# A minibinder on a Rikenellaceae thioredoxin domain

The surface this binder covers combines loops, strands and helices, with exposed hydrophobic side chains lying among polar groups. It belongs to a thioredoxin domain-containing protein from Rikenellaceae. The binder, 81 residues long, meets it mainly through helices 3 and 4.

Target sequence: MKQLFVIIFATLVLPLTTQAQNVIVGDKTPDMHVRKWLMDTEPSEAEYSCLLFFHSRSHLCQQALTSLKRHISNYGDRLNLTIITKEAYEQAGVALTEHLKERIGVAFDDNGKTFRYFGVKFIPFCVITHKKRVVWCGNGALLNDETMSKIITTK

Starting binder: EEIERLLRRGQELQREERGDEELEELVERVLELYRDDEEMRRQFQANLEEFREQYGPDSEEYRAAAVQHAIASIRHAKFLQ

Structure prediction before any mutation:
């Protein structure tokens, strides 16, 4: 009886540990487990960090990236960007090199570990942190000027 | 009130293996939430089309993407308030 109850309880708990909400506003992010950075270059640190979960063949990812590059320009040293993709370095690295800047880096998650830790089910998915705490997450295509001005507050 | 109820509804669908009818209802609710914002409606629908092309409309991957996308869209409406 008690041994059967323990077995049933352990089985039920294991399914409940699936991370349906891995990125929660107000919490720290999951750890990034990036295996490789394009040109071994990480973006310079900034007060706010944006993580864009990305694929080159997605038109909406390209739209989100274009908008985020404009935000990087507008916010100067207050904002950096990491483009995270499951695409292989050998397949996507050359095409993505044009986006590299002091505050823009490209990380390759070809084993999907970082996508899984963040619980990403759709792209363009974006996570913005302030001092390592999540202040916004959602569809990166929605990061227009109004939204960004509410995320990145004036000092 | 209505946004919080929709968020709970979306989170229930994310945890459950429910049929396409509940997902379609959630999608319709999100479109109604944004009925006065044509750009937001266009972006929301464009993502769903990309998910269908990438995963296929009958896949678990499509359902998971669509539900998470709907939750993100509802959360965005709350953020703009």
């Amino acid at each position: 009886m008690k041994q059967l109850f323990v077995i049933i309880f352990a089985t039920l708990v294991l399914p409940l540990t699936t991370q349906a909400q891995n990125v929660i506003v107000g919490d720290k992010t999951p750890d990034m487990h990036v295996r490789k950075w394009l040109m071994d270059t990480e973006p310079s640190e900034a007060e706010y960090s944006c993580l864009l979960f990305f694929h080159s063949r997605s038109h909406l990812c390209q739209q989100a990236l274009t908008s985020l590059k404009r935000h990087i320009s507008n916010y100067g040293d207050r904002l950096n960007l990491t483009i995270i993709t499951k695409e292989a370095y050998e397949q996507a690295g050359v095409a993505l090199t044009e986006h590299l800047k002091e505050r823009i880096g490209v990380a390759f998650d070809d084993n999907g570990k970082t996508f899984r830790y963040f619980g990403v089910k759709f792209i363009p998915f974006c996570v913005i942190t302030h001092k390592k705490r999540v202040v916004w997450c959602g569809n990166g295509a929605l990061l227009n000027d109004e939204t960004m001005s509410k995320i990145i507050t004036t000092k | 009130e209505e946004i919080e109820r929709l968020l709970r509804r979306g989170q229930e669908l994310q945890r459950e293996e429910r049929g396409d009818e509940e997902l379609e209802e959630l999608v319709e609710r999100v479109l109604e939430l944004y009925r006065d914002d044509e750009e937001m409606r266009r972006q929301f629908q464009a993502n769903l089309e990309e998910f269908r092309e990438q995963y296929g409309p009958d896949s678990e991957e499509y359902r998971a993407a669509a539900v998470q996308h709907a939750i993100a869209s509802i959360r965005h409406a709350k953020f703009l308030q």

Every structure and binding effect here is computed, and none comes from an experiment. Each trial modifies the running best and is compared with it. Target residues are labelled as such; all others are the binder's.

## Helices 3 and 1 at the rim

Trial 1 makes M40→I in helix 3, where methionine rests against target L142. Predicted binding is stronger, and I40 is carried forward. Isoleucine touches the same leucine, so the gain may come from offering it a less flexible hydrophobic partner.

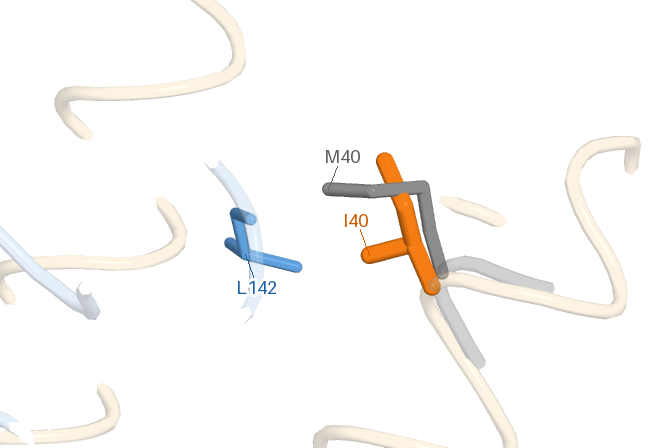
M40→I beside target L142, with the old side chain gray, the new one orange and target residues blue. Only one of the repeated predictions is pictured each time, with dashes for its possible hydrogen bonds; the discussion ignores those that don't recur across predictions.

Trial 2, Q14→E, changes a helix 1 glutamine that only grazes target A20 and Q21. Predicted binding is about the same, so Q14 stays. Glutamate finds no lasting partner, which suggests that those light contacts contribute little.

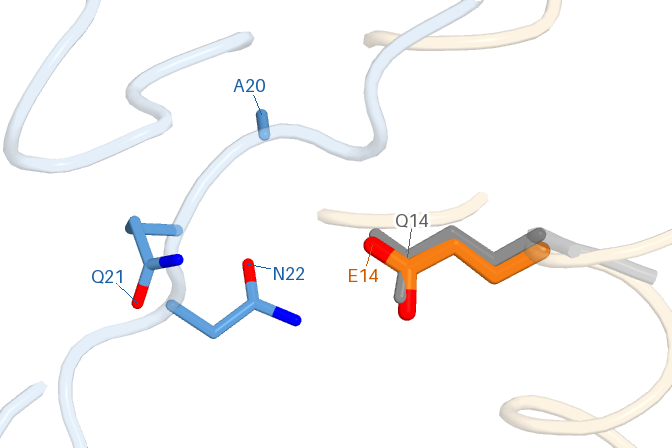
Q14→E with target A20, Q21 and N22.

## The face of helix 4

Trial 3 is H69→Q + F79→L. H69 lies against target F122, while F79 sits among target W136, T147, K150 and I151. The pair makes predicted binding much weaker and is dropped. Q69 keeps its packing and adds a hydrogen bond to target N139, but L79 loses target W136 and T147, and some helix 3 contacts go too. Leucine may fill the ring's space poorly, though the two effects cannot be separated.

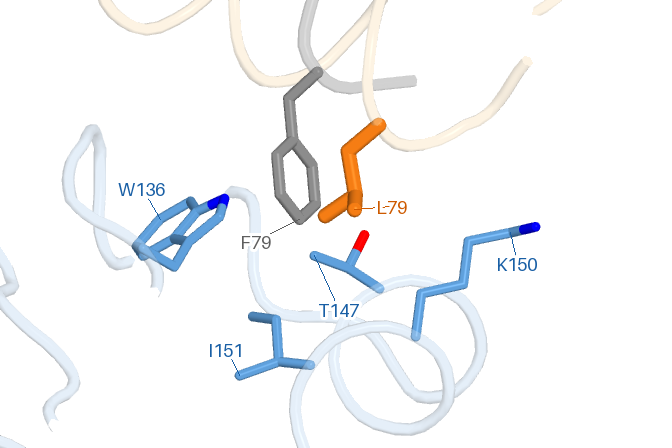
F79→L among target W136, T147, K150 and I151.

In trial 4, H76→S replaces a histidine nestled against target L142 and T147. Predicted binding weakens sharply, and H76 remains. Serine merely brushes target L142 and is probably too short to span the gap, even though L80 gains contacts nearby.

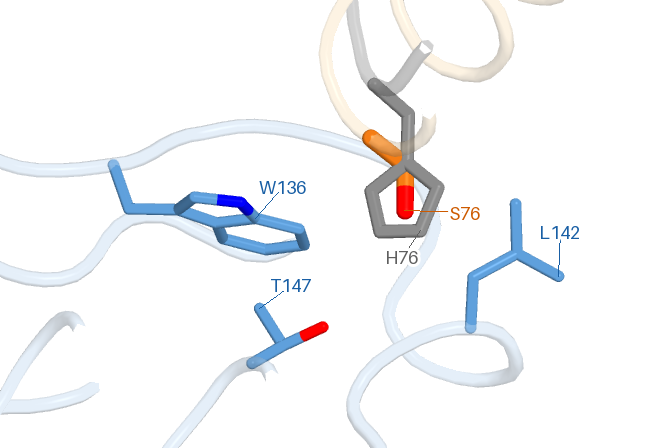
H76→S with target W136, L142 and T147.

Trial 5 tries A65→I at an alanine touching target F122. The result is far weaker predicted binding, so alanine stays. The variant cannot be placed reliably, leaving its contacts unknown. A branched side chain plausibly crowds a spot that suits a methyl group.

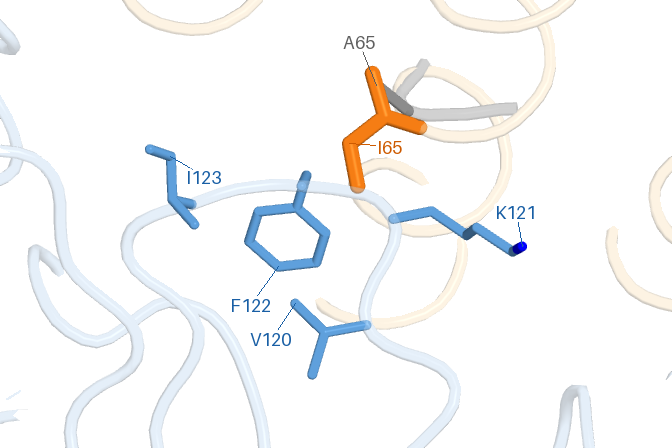
A65→I laid onto the earlier design's pose, with target V120, K121, F122 and I123.

## The target's loops and strands

Trial 6 makes Q54→F in helix 3, where glutamine has no stable contact with the target. Predicted binding strengthens, and F54 joins the running best. The ring meets target H55, R57 and I123, while N47 and F79 give up some contact. The added packing may help, but contacts alone do not establish the cause.

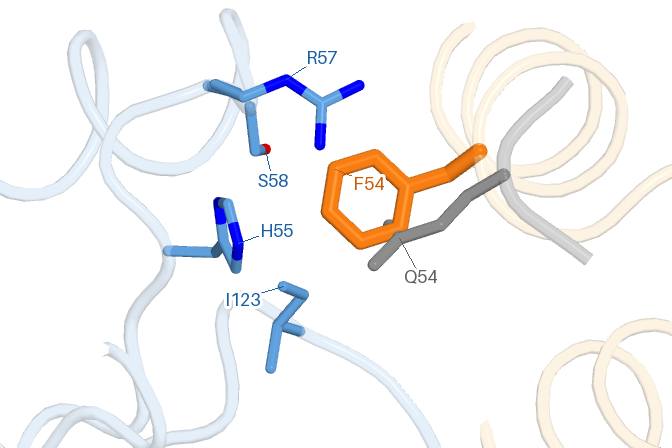
Q54→F with target H55, R57, S58 and I123.

Trial 7 combines H69→N + A72→Y, at positions that both touch target F122. Predicted binding is stronger, and both are kept. N69 retains that contact and hydrogen-bonds to target N139. Y72 spreads over target N22, F122, F125, C137 and G138 and bonds to the backbone of target V23, while H76 gains a hydrogen bond to target W136. Tyrosine seems to fill a hollow with a polar edge, although neither substitution can be credited alone.

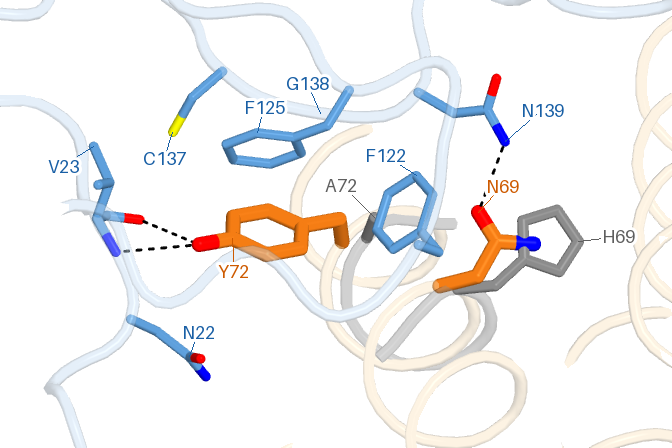
H69→N + A72→Y with target N22, V23, F122, F125, C137, G138 and N139.

## Helix 2 and the middle of helix 3

Trial 8, V27→L, alters a helix 2 valine with no regular partner on the target. Predicted binding is essentially unchanged, and V27 stays. Leucine does not engage the target either, which likely explains the tolerance.

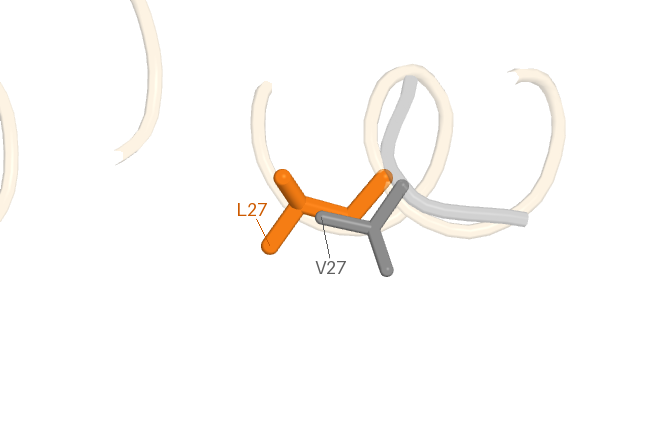
V27→L, with no target residue near enough to draw.

Trial 9 makes N47→S. The asparagine leans on target L60 and hydrogen-bonds to target N139. Predicted binding holds level, so N47 is retained. Serine gives up the leucine contact but keeps the bond, suggesting that a small polar group suffices here.

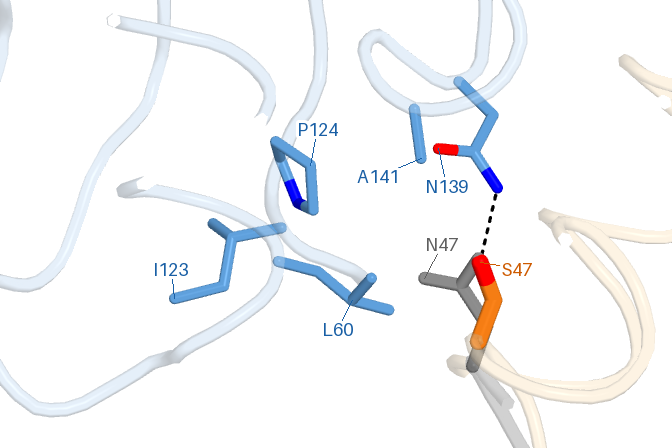
N47→S with target L60, I123, P124, N139 and A141.

## The ends of helices 3 and 4

Trial 10 is F54→L + F79→I. F54 now lies along target H55, R57 and S58, and F79 against target W136, K150 and I151. Predicted binding is weaker, and both phenylalanines stay. L54 has no lasting contact, I79 only skims target W136, and the L80 backbone loses its hydrogen bond to target K150. Together with trial 3, this hints that the ring at 79 matters, without isolating it.

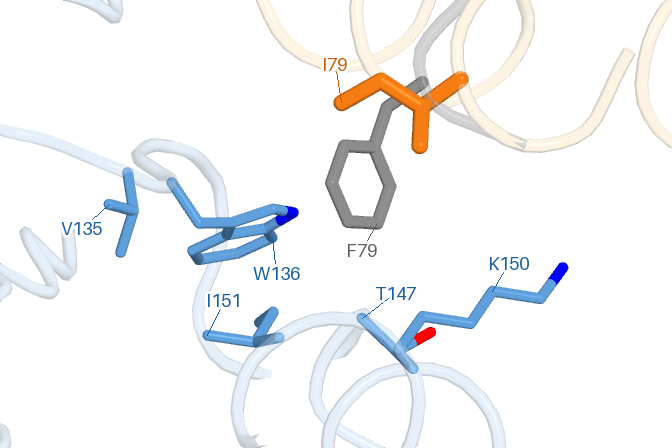
F79→I with target V135, W136, T147, K150 and I151.

Trial 11, F54→Y, adds a hydroxyl to the ring beside target H55, R57 and S58. There is no clear change in predicted binding, and F54 stays. Tyrosine keeps just a glancing contact with target R57, so the lost packing appears to cost little.

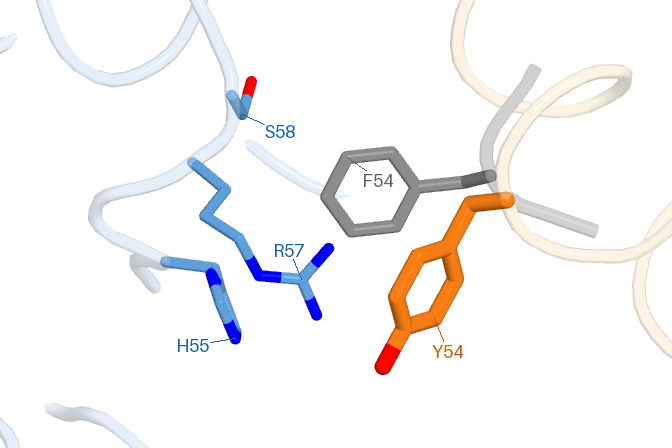
F54→Y with target H55, R57 and S58.

Trial 12 takes the ring away from those same neighbours with F54→N. Predicted binding is again comparable, and the running best stands. Asparagine makes no persistent contact yet does about as well as phenylalanine, so the contacts do not explain the gain in trial 6.

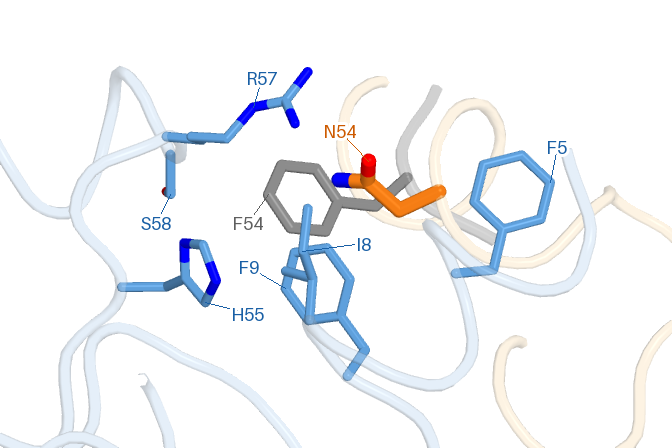
F54→N with target residues including H55, R57 and S58.

## Helices 1 and 2, and the patch around target W136

Trial 13 makes D20→P in helix 2, at an aspartate with no settled target contact. Predicted binding becomes stronger, and P20 is carried forward. Proline has no such contact either, so the interface offers no explanation. Its restricted backbone may favor the binder's folded shape.

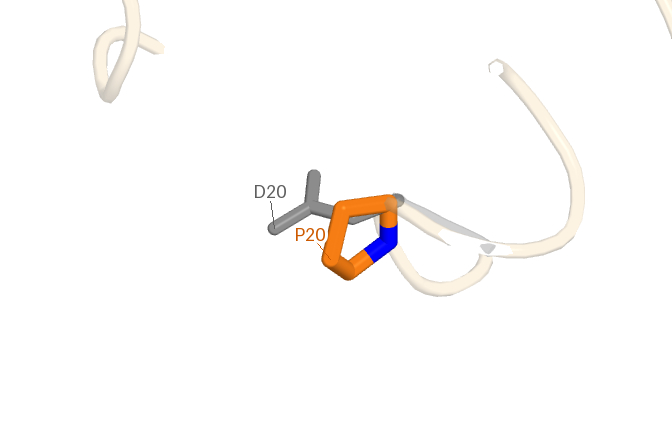
D20→P, with no target residue close enough to show.

Trial 14 pairs Q14→E + H76→L. In the running best, Q14 hydrogen-bonds to target N22, while H76 bonds to target W136 and fits against target W136, L142 and T147. Weaker predicted binding follows, and neither is kept. E14 loses its hold, L76 touches only target L142, and Q68 and Y72 also part from target N22. Either site could account for the loss.

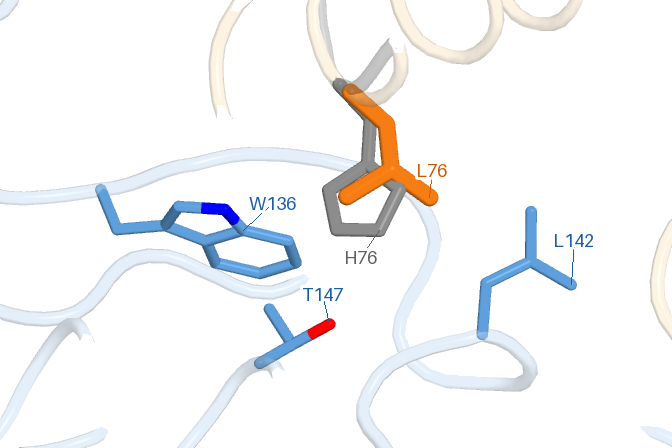
H76→L, from the paired substitutions, with target W136, L142 and T147.

Trial 15 applies H76→L alone, at the same histidine beside target W136, L142 and T147. Predicted binding is weaker here too, so H76 remains. Leucine again reaches only target L142, and this substitution is enough to cause a loss. Since serine also fares poorly, the site seems to favor both the reach and the polarity of histidine.

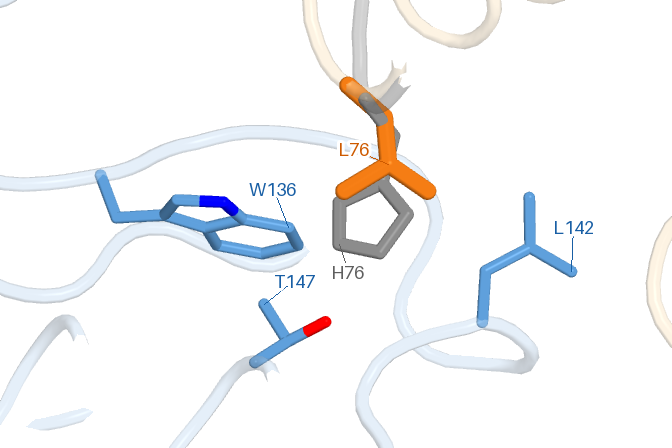
H76→L alone, with target W136, L142 and T147.

## Around target F122 and the adjoining strands

Trial 16, F51→Y, changes a helix 3 ring that rests on target F122. Predicted binding weakens, and F51 stays. Tyrosine keeps that partner, so no lost contact accounts for the result. Its hydroxyl may be costly to bury.

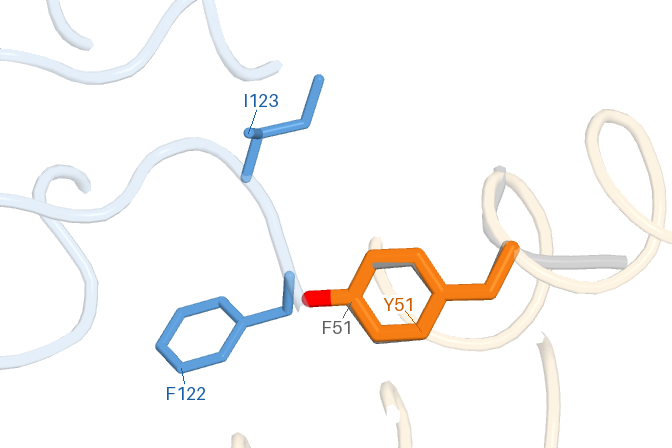
F51→Y with target F122 and I123.

Trial 17 tries F51→I at the same contact with target F122. This gives weaker predicted binding and is set aside. Isoleucine still touches the target ring, but A65 shifts from it to target K121, and E50 loses its bond to the backbone of target L60. With tyrosine also disfavored, the position probably needs a side chain both flat and nonpolar.

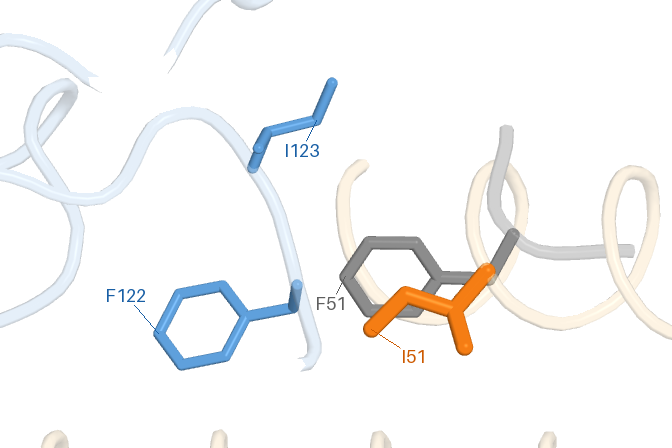
F51→I with target F122 and I123.

Trial 18 is Y72→F + H76→S. Y72 covers target N22, F122, F125, C137 and G138 and bonds to the backbone of target V23; H76 engages target W136, L142 and T147. Predicted binding is weaker, and the running best is unchanged. F72 keeps most of the packing but loses target N22 and the backbone bond, while S76 only grazes target W136 and L142. Q14 and Q68 also lose their bonds to target N22. Given trial 4, serine alone could explain the loss, so the value of the tyrosine hydroxyl remains open.

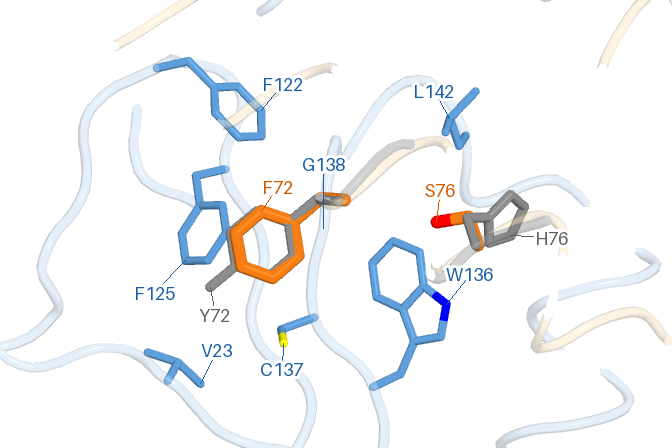
Y72→F + H76→S with target V23, F122, F125, W136, C137, G138 and L142.

## The whole interface

The overall best design carries D20→P + M40→I + Q54→F + H69→N + A72→Y. Its predicted binding is much stronger than that of the starting binder, and its interface is modelled with confidence.

Final binder: EEIERLLRRGQELQREERGPEELEELVERVLELYRDDEEIRRQFQANLEEFREFYGPDSEEYRAAAVQNAIYSIRHAKFLQ

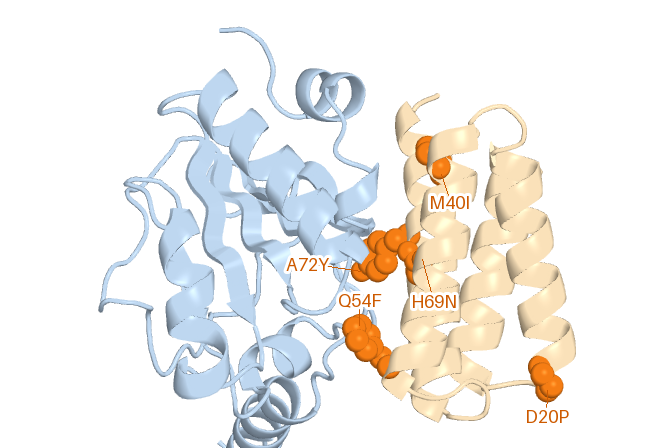
The final complex, with the target pale blue, the binder pale orange and side chains that differ from the start as orange spheres.

The predictions favor a close fit around target F122, with a nonpolar ring at 51 and a small side chain at 65. Beside these, they favor N69 and Y72 as a pair, supplying a short polar group for target N139 and a large ring for the strands. Further along helix 4, histidine suits 76, and phenylalanine appears to suit 79, though that evidence comes only from paired substitutions.

At the rim, isoleucine at 40 is preferred to methionine against target L142. E50 and Q68 supply modelled hydrogen bonds to the target backbone, but neither is varied. Position 47 accepts serine, 54 accepts phenylalanine, tyrosine or asparagine, and proline at 20 helps without a stable target contact.

The predictions argue against branched bulk at 65, a hydroxyl or an aliphatic replacement at 51, serine or leucine at 76 and, less certainly, removing the ring at 79.